Nanobody edits against a DUF4440 domain-containing protein

A tryptophan on one of the target's strands is the most distinctive residue of this site, touched by all three of the starting nanobody's binding loops (CDR1, CDR2 and CDR3) and by its framework. The target is a DUF4440 domain-containing protein from Alphaproteobacteria. However plausible they look, all structures and binding effects here are computed, not measured.

Target sequence: MGFQDDLTAAATEELDRAMSLGWAQLSKHTPWGDTFEGFTPEGREVCFERAYMWEGGSGGDIRVEVSVYEPRAFEDGVRLTRMITKDGSDG

Starting nanobody: QVQLVESGGGSVQAGGSLRLSCAASGSTSSIFILGWFRQAPGKEREGVAALFVATGTTYYADSVKGRFTVSLDNAKNTVYLQMNSLKPEDTALYYCAASIRGVGRGGGLFPTRYWGQGTQVTVSA

Folding the sequences together gives this model.
Amino acid sequence: MGFQDDLTAAATEELDRAMSLGWAQLSKHTPWGDTFEGFTPEGREVCFERAYMWEGGSGGDIRVEVSVYEPRAFEDGVRLTRMITKDGSDG
Amino acid sequence: QVQLVESGGGSVQAGGSLRLSCAASGSTSSIFILGWFRQAPGKEREGVAALFVATGTTYYADSVKGRFTVSLDNAKNTVYLQMNSLKPEDTALYYCAASIRGVGRGGGLFPTRYWGQGTQVTVSA
Repeated sequence: MGFQDDLTAAATEELDRAMSLGWAQLSKHTPWGDTFEGFTPEGREVCFERAYMWEGGSGGDIRVEVSVYEPRAFEDGVRLTRMITKDGSDG
Repeated sequence: QVQLVESGGGSVQAGGSLRLSCAASGSTSSIFILGWFRQAPGKEREGVAALFVATGTTYYADSVKGRFTVSLDNAKNTVYLQMNSLKPEDTALYYCAASIRGVGRGGGLFPTRYWGQGTQVTVSA
């Protein structure tokens, strides 16, 4: 697996994890985010940044961004973005 | 472990300014986000401002955008909230919050947030 593909796989996993919470849960923590150190599928040590941002104003859609990068190399990392729309449902 | 100590709260007339400070100690090099929350009587705690340490990116609640500025002094491990053009609806207990980078794949979906004890801001008409 190439370097960029490896980082992308890690970012996708963390993005999917965040998206699974749904709008209601994410809205309670927006604007905020998290970061942590972890490993890619090929064992590469990386940093993750995951941000939750209002898209178009508070209470609207939420943009979720996940960045995966080697320490001190943020600019060479991978960033994925997904939107979660307000549907008001918790299940 | 991170400890957070707020200061700078007080009473001010509408239109005035205050600057809140939050001194961080402990594992401060692992802090990846610093920010401010507030809770008014009878309301849920809400996010006010956040700053990602590594990238310098800032975020604000719509109700304070353009009036409040979050900033970080890395040398002092201190985050500030400059509050200008204060309104009575800004009256609340303001909490400093920080999260540290974890270890291990996936982390938590919401990382542990370390909280200060809060500092009261009261804005009179």

Numbering is sequential along each chain, without an antibody scheme, and the target's tryptophan is Trp32. Every edit is to the nanobody, and each variant is built on and compared with the running best.

1. Arg113 to Leu, in CDR3, leaves predicted binding about the same. Leucine still rests against target Trp32 but gives up arginine's hydrogen bond to target His29, suggesting that this bond is dispensable. The starting design remains the running best.

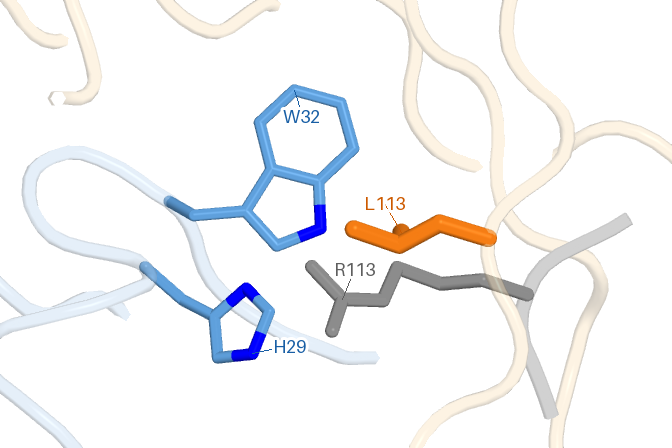
Arg113 to Leu, with the old side chain gray, the new one orange, and target His29 and Trp32 blue. In every panel, a dashed line is a polar contact in that particular model; the text counts only contacts that most of the models share.

2. Arg105 to His, Gly106 to Tyr and Phe110 to Thr, all in CDR3, are predicted to diminish binding. Before the edits, Arg105 forms a salt bridge with target Glu13, and Phe110 lies against target Leu21, Leu26, His29 and Tyr52. Losing both the charge and that nonpolar ring may matter, but the variant cannot be placed reliably and is dropped.

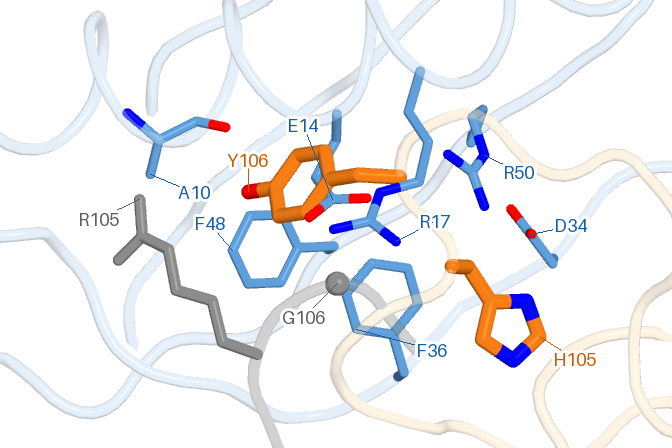
Arg105 to His and Gly106 to Tyr, laid onto the earlier pose near target Glu14, Arg17 and Phe36.

3. Phe32 to Tyr, in CDR1, scores level with the running best. The ring stays against target Asp34 and Thr35, and tyrosine adds a hydrogen bond to the backbone of target Gly33. That bond may merely replace one to water. The edit is not kept.

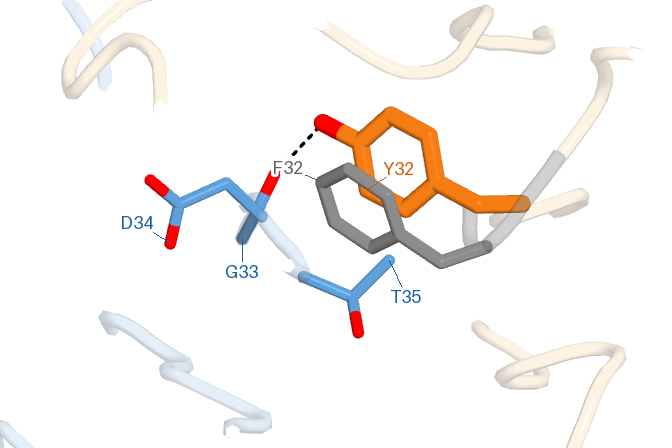
Phe32 to Tyr beside target Gly33, Asp34 and Thr35.

4. With Tyr59 to Ala in CDR2, plus Val103 to Ile and Leu109 to Ala in CDR3, predicted affinity falls. Tyr59 originally covers target Met53, and Leu109 meets target Leu21. Alanines are probably too short to reach these nonpolar partners, though the new pose is uncertain and no edit is tested alone.

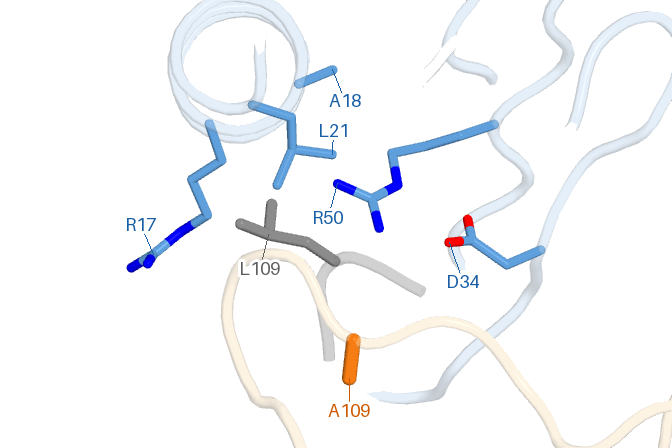
Leu109 to Ala near target Arg17, Ala18 and Leu21.

5. Thr55 to His, in CDR2, makes little difference to predicted affinity. Threonine sits against target Glu49 and Phe74; histidine hydrogen-bonds to the first and still touches the second. The position seems to accept a larger polar side chain, but threonine stays.

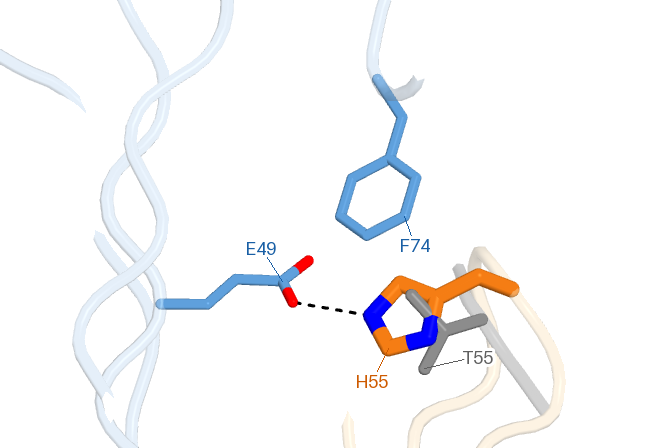
Thr55 to His with target Glu49 and Phe74.

6. A variant carrying Arg101 to Trp, Arg105 to Ile and Gly106 to Tyr is predicted to bind worse. It removes CDR3 arginines that meet target Glu37 and Glu13, respectively. Bulky, uncharged replacements plausibly suit these acidic partners poorly, but no dependable pose shows where they go.

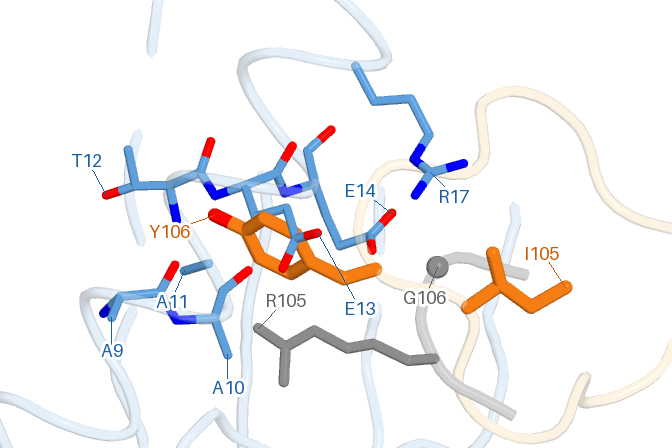
Arg105 to Ile and Gly106 to Tyr, laid onto the earlier pose near target Glu13, Glu14 and Arg17.

7. Ala54 to Val in CDR2, with Gly102 to Arg and Leu109 to Pro in CDR3, is predicted to boost binding greatly. Valine settles against target Tyr69, which alanine only grazes. Arg102 forms a salt bridge with target Asp34, despite lying near the like charge of target Arg50. Proline keeps the contact with target Leu21 and may stiffen the loop, while nanobody Phe110 gains contact with target Gln25. The credit cannot be divided, and all three edits enter the running best.

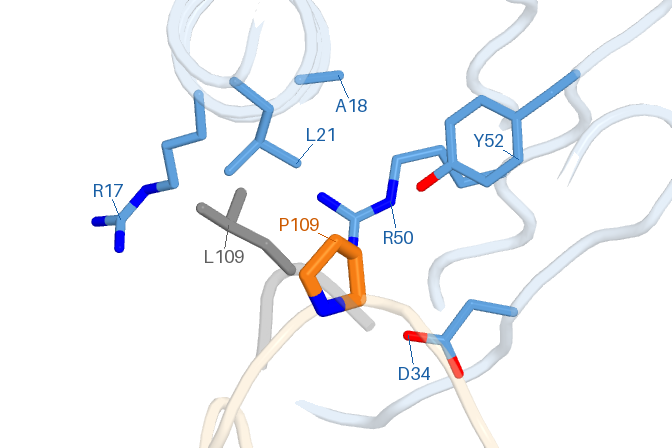
Leu109 to Pro among target Arg17, Leu21, Arg50 and Tyr52.

8. Ile33 to Asp in CDR1, with Ala98 to Ile and Ser99 to Tyr in CDR3, scores far below the running best. All three original residues border target Trp32: Ile33 leans on it, Ala98 brushes it and Ser99 hydrogen-bonds to it. The variant's placement is unresolved, but added charge and bulk could spoil the snug fit around this ring.

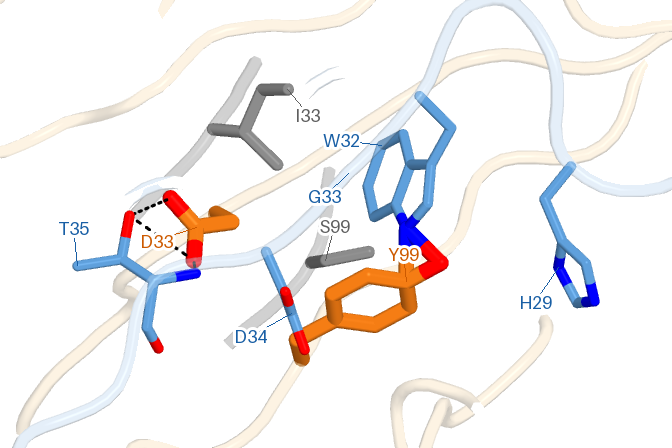
Ile33 to Asp and Ser99 to Tyr around target Trp32, Gly33 and Asp34.

9. After Ser99 to Ala, Arg105 to Glu and Pro109 to Asn in CDR3, predicted affinity falls steeply. Alanine lacks serine's hydroxyl for bonding to target Trp32, glutamate brings negative charge near target Glu37, and asparagine puts a polar group where proline meets target Leu21. Any of these could contribute, and no trustworthy pose separates them.

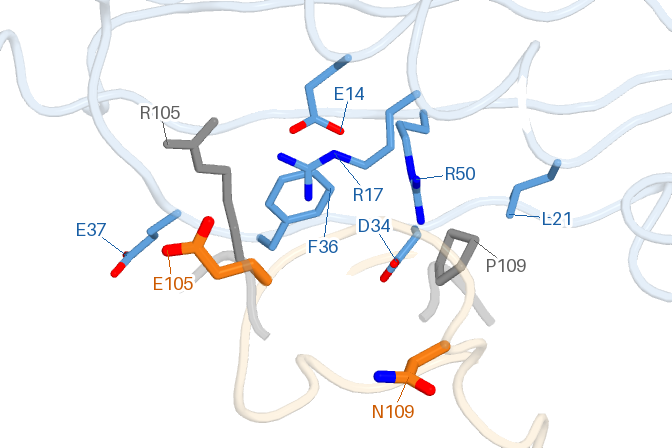
Pro109 to Asn and Arg105 to Glu near target Leu21, Asp34 and Glu37.

10. Thr55 to Asp is predicted to diminish binding sharply. In the running best, threonine hydrogen-bonds to target Glu49 and nestles against target Tyr69 and Phe74. The new contacts are unknown, but since histidine is tolerated in the starting design, repulsion from Glu49 is a likelier cause than size.

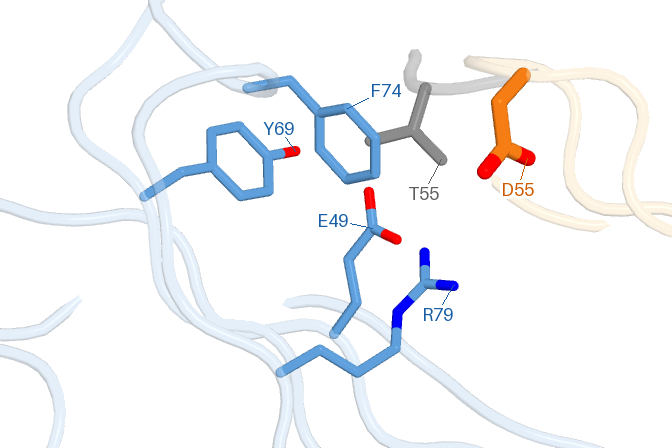
Thr55 to Asp with target Glu49, Tyr69, Phe74 and Arg79.

11. With Ile33 to Thr in CDR1, and Phe52 to Ser and Thr57 to Glu in CDR2, the nanobody is predicted to bind much worse. Small polar groups replace Ile33, which touches target Trp32, and Phe52, which lies across target Glu49 and Ala51. Thr57 only skims target Glu49 and Arg79. Lost nonpolar contact is a reasonable explanation, though the variant has no reliable pose.

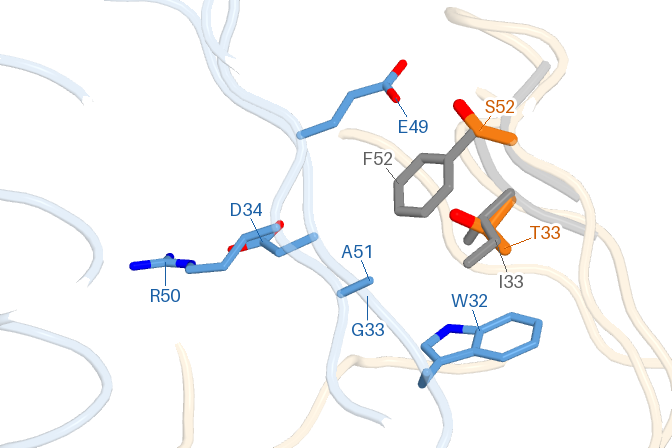
Phe52 to Ser and Ile33 to Thr, laid onto the earlier pose by target Trp32, Glu49 and Ala51.

12. Gly35 to Ser, in CDR1, scores far below the running best. Glycine makes only glancing contact with target Trp32, yet the serine variant cannot be positioned with confidence. Having no side chain here may leave room for the tryptophan, or let the nanobody's own residues fit around it.

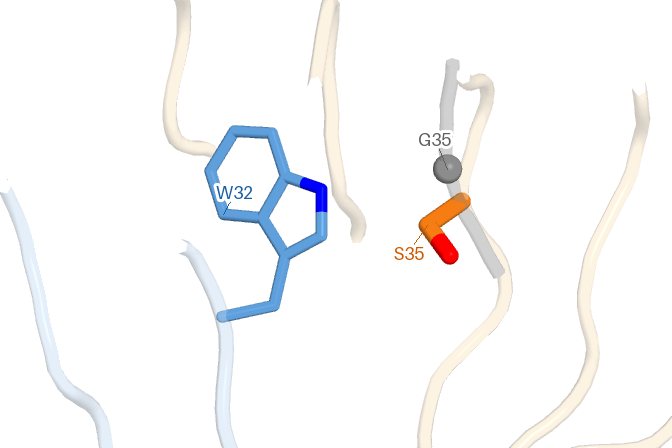
Gly35 to Ser beside target Trp32.

13. With Leu34 to Met, in CDR1, predicted affinity rises sharply. Both residues hardly reach target Trp32, so direct contact does not explain the result. The gains appear in CDR3: Arg105 forms salt bridges with target Glu37 and Glu45, and Gly106 makes a backbone-to-backbone hydrogen bond with Glu37. Methionine may shift that loop by repacking the nanobody's interior. This edit joins the running best.

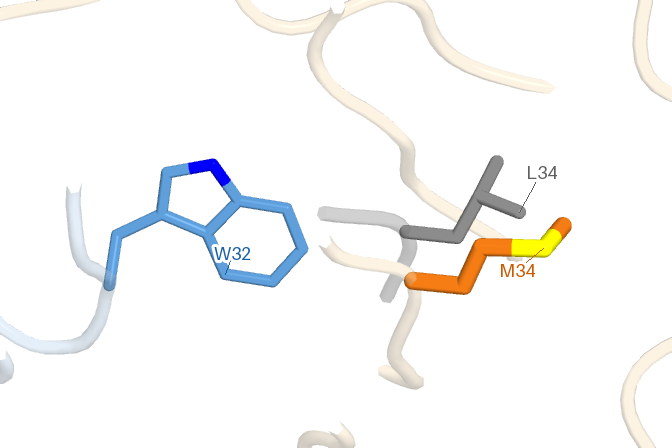
Leu34 to Met beside target Trp32.

14. Phe32 to Arg, Val54 to Phe and Pro109 to Leu, one in each loop, are predicted to diminish binding greatly. Arg32 keeps contact with target Thr35 but loses target Gly33 and Asp34. Phe54, though larger than valine, scarcely meets target Tyr69. Leu109 gains contacts with target Arg17, Leu21 and Tyr52, but these apparently cannot offset the losses, which include the salt bridge from nanobody Arg105 to target Glu37.

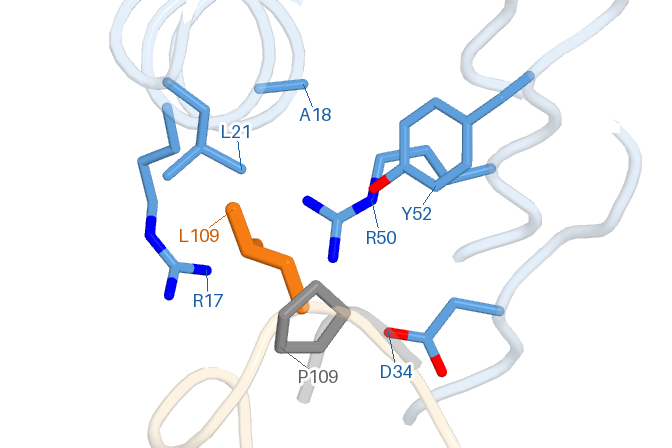
Pro109 to Leu among target Arg17, Leu21 and Tyr52.

15. Tyr59 to Phe in CDR2, with Arg102 to Glu and Gly108 to Asn in CDR3, scores below the running best. Phe59 still covers target Ala51 and Met53 but lacks the hydroxyl to bond with target Glu65. Reversing the charge at 102 removes the salt bridge to target Asp34. A new backbone hydrogen bond between Asn108 and that aspartate seems too little compensation.

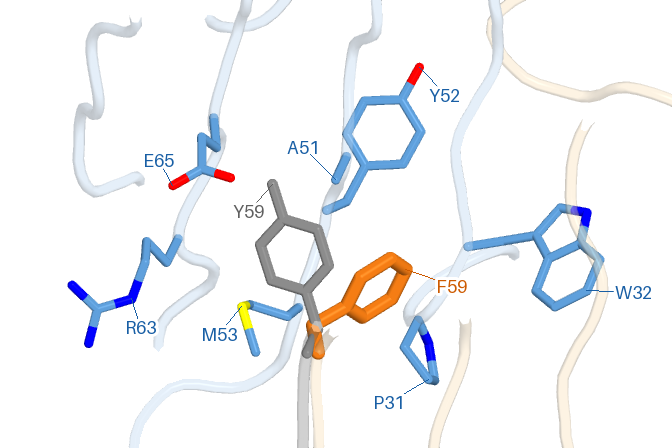
Tyr59 to Phe near target Trp32, Ala51, Met53 and Glu65.

16. A variant with Ile33 to Tyr in CDR1, and Arg101 to Lys and Arg105 to Gly in CDR3, is predicted to bind far worse. Tyr33 adds a hydrogen bond to the backbone of target Gly33, and Lys101 pairs with target Glu37. However, Gly105 forfeits the salt bridges to target Glu37 and Glu45 and the contact with target Phe39, while nanobody Ala50 leaves target Trp32. These losses probably outweigh the gains.

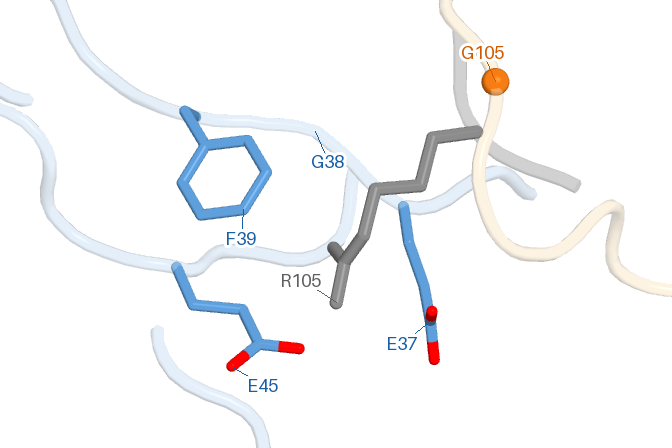
Arg105 to Gly with target Glu37, Phe39 and Glu45.

17. Phe110 to Ala, in CDR3, makes predicted affinity fall steeply. The ring spans Gln25, Leu26 and His29 on a helical part of the target, whereas alanine reaches only His29. Nanobody Arg105 and Gly106 also lose their bonds to target Glu37, suggesting that the ring anchors the wider loop.

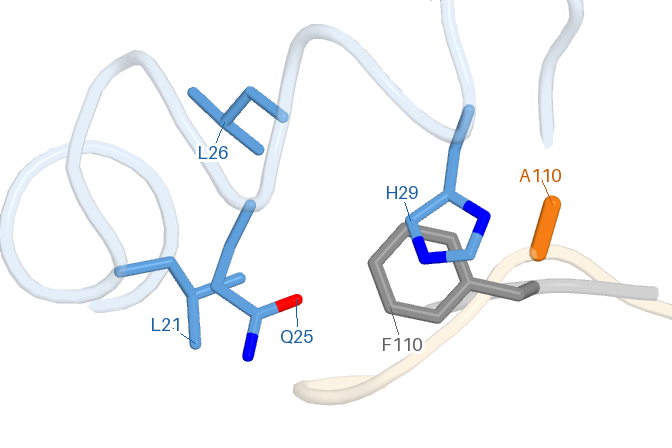
Phe110 to Ala beside target Leu21, Gln25, Leu26 and His29.

The overall best is variant 13, which carries Leu34 to Met, Ala54 to Val, Gly102 to Arg and Leu109 to Pro. It is predicted to bind far better than the start, and its interface is modelled with confidence.

Final nanobody: QVQLVESGGGSVQAGGSLRLSCAASGSTSSIFIMGWFRQAPGKEREGVAALFVVTGTTYYADSVKGRFTVSLDNAKNTVYLQMNSLKPEDTALYYCAASIRRVGRGGGPFPTRYWGQGTQVTVSA

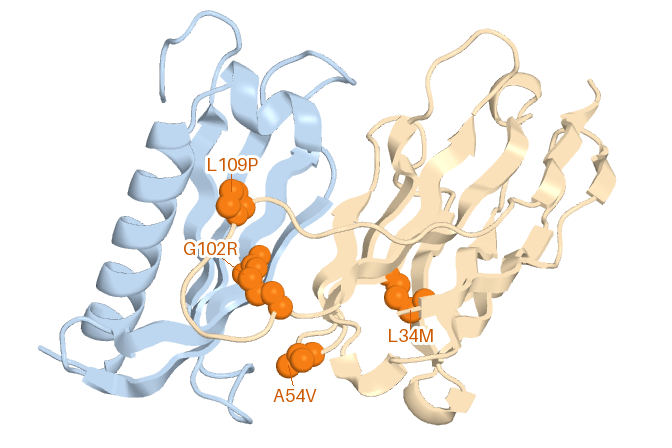
The final complex, with the target pale blue, the nanobody pale orange and side chains that differ from the start as orange spheres.

The predictions favor a close, mostly nonpolar pocket around target Trp32, lined by nanobody Ile33, Phe37, Ala50 and Ala97, with Ser99 supplying a hydrogen bond. Single edits give the clearest support to methionine at nanobody position 34, glycine at 35 and a large nonpolar ring at 110.

Combined edits suggest, less directly, a preference for arginines at nanobody positions 102 and 105, facing target Asp34, Glu37 and Glu45. They also point to aromatic side chains at nanobody positions 32, 52 and 59, valine at 54 and proline at 109. The predictions argue against placing acidic residues beside the target's carboxylates, especially at nanobody position 55, against crowding the tryptophan, and against trimming side chains that cover the target's nonpolar patches.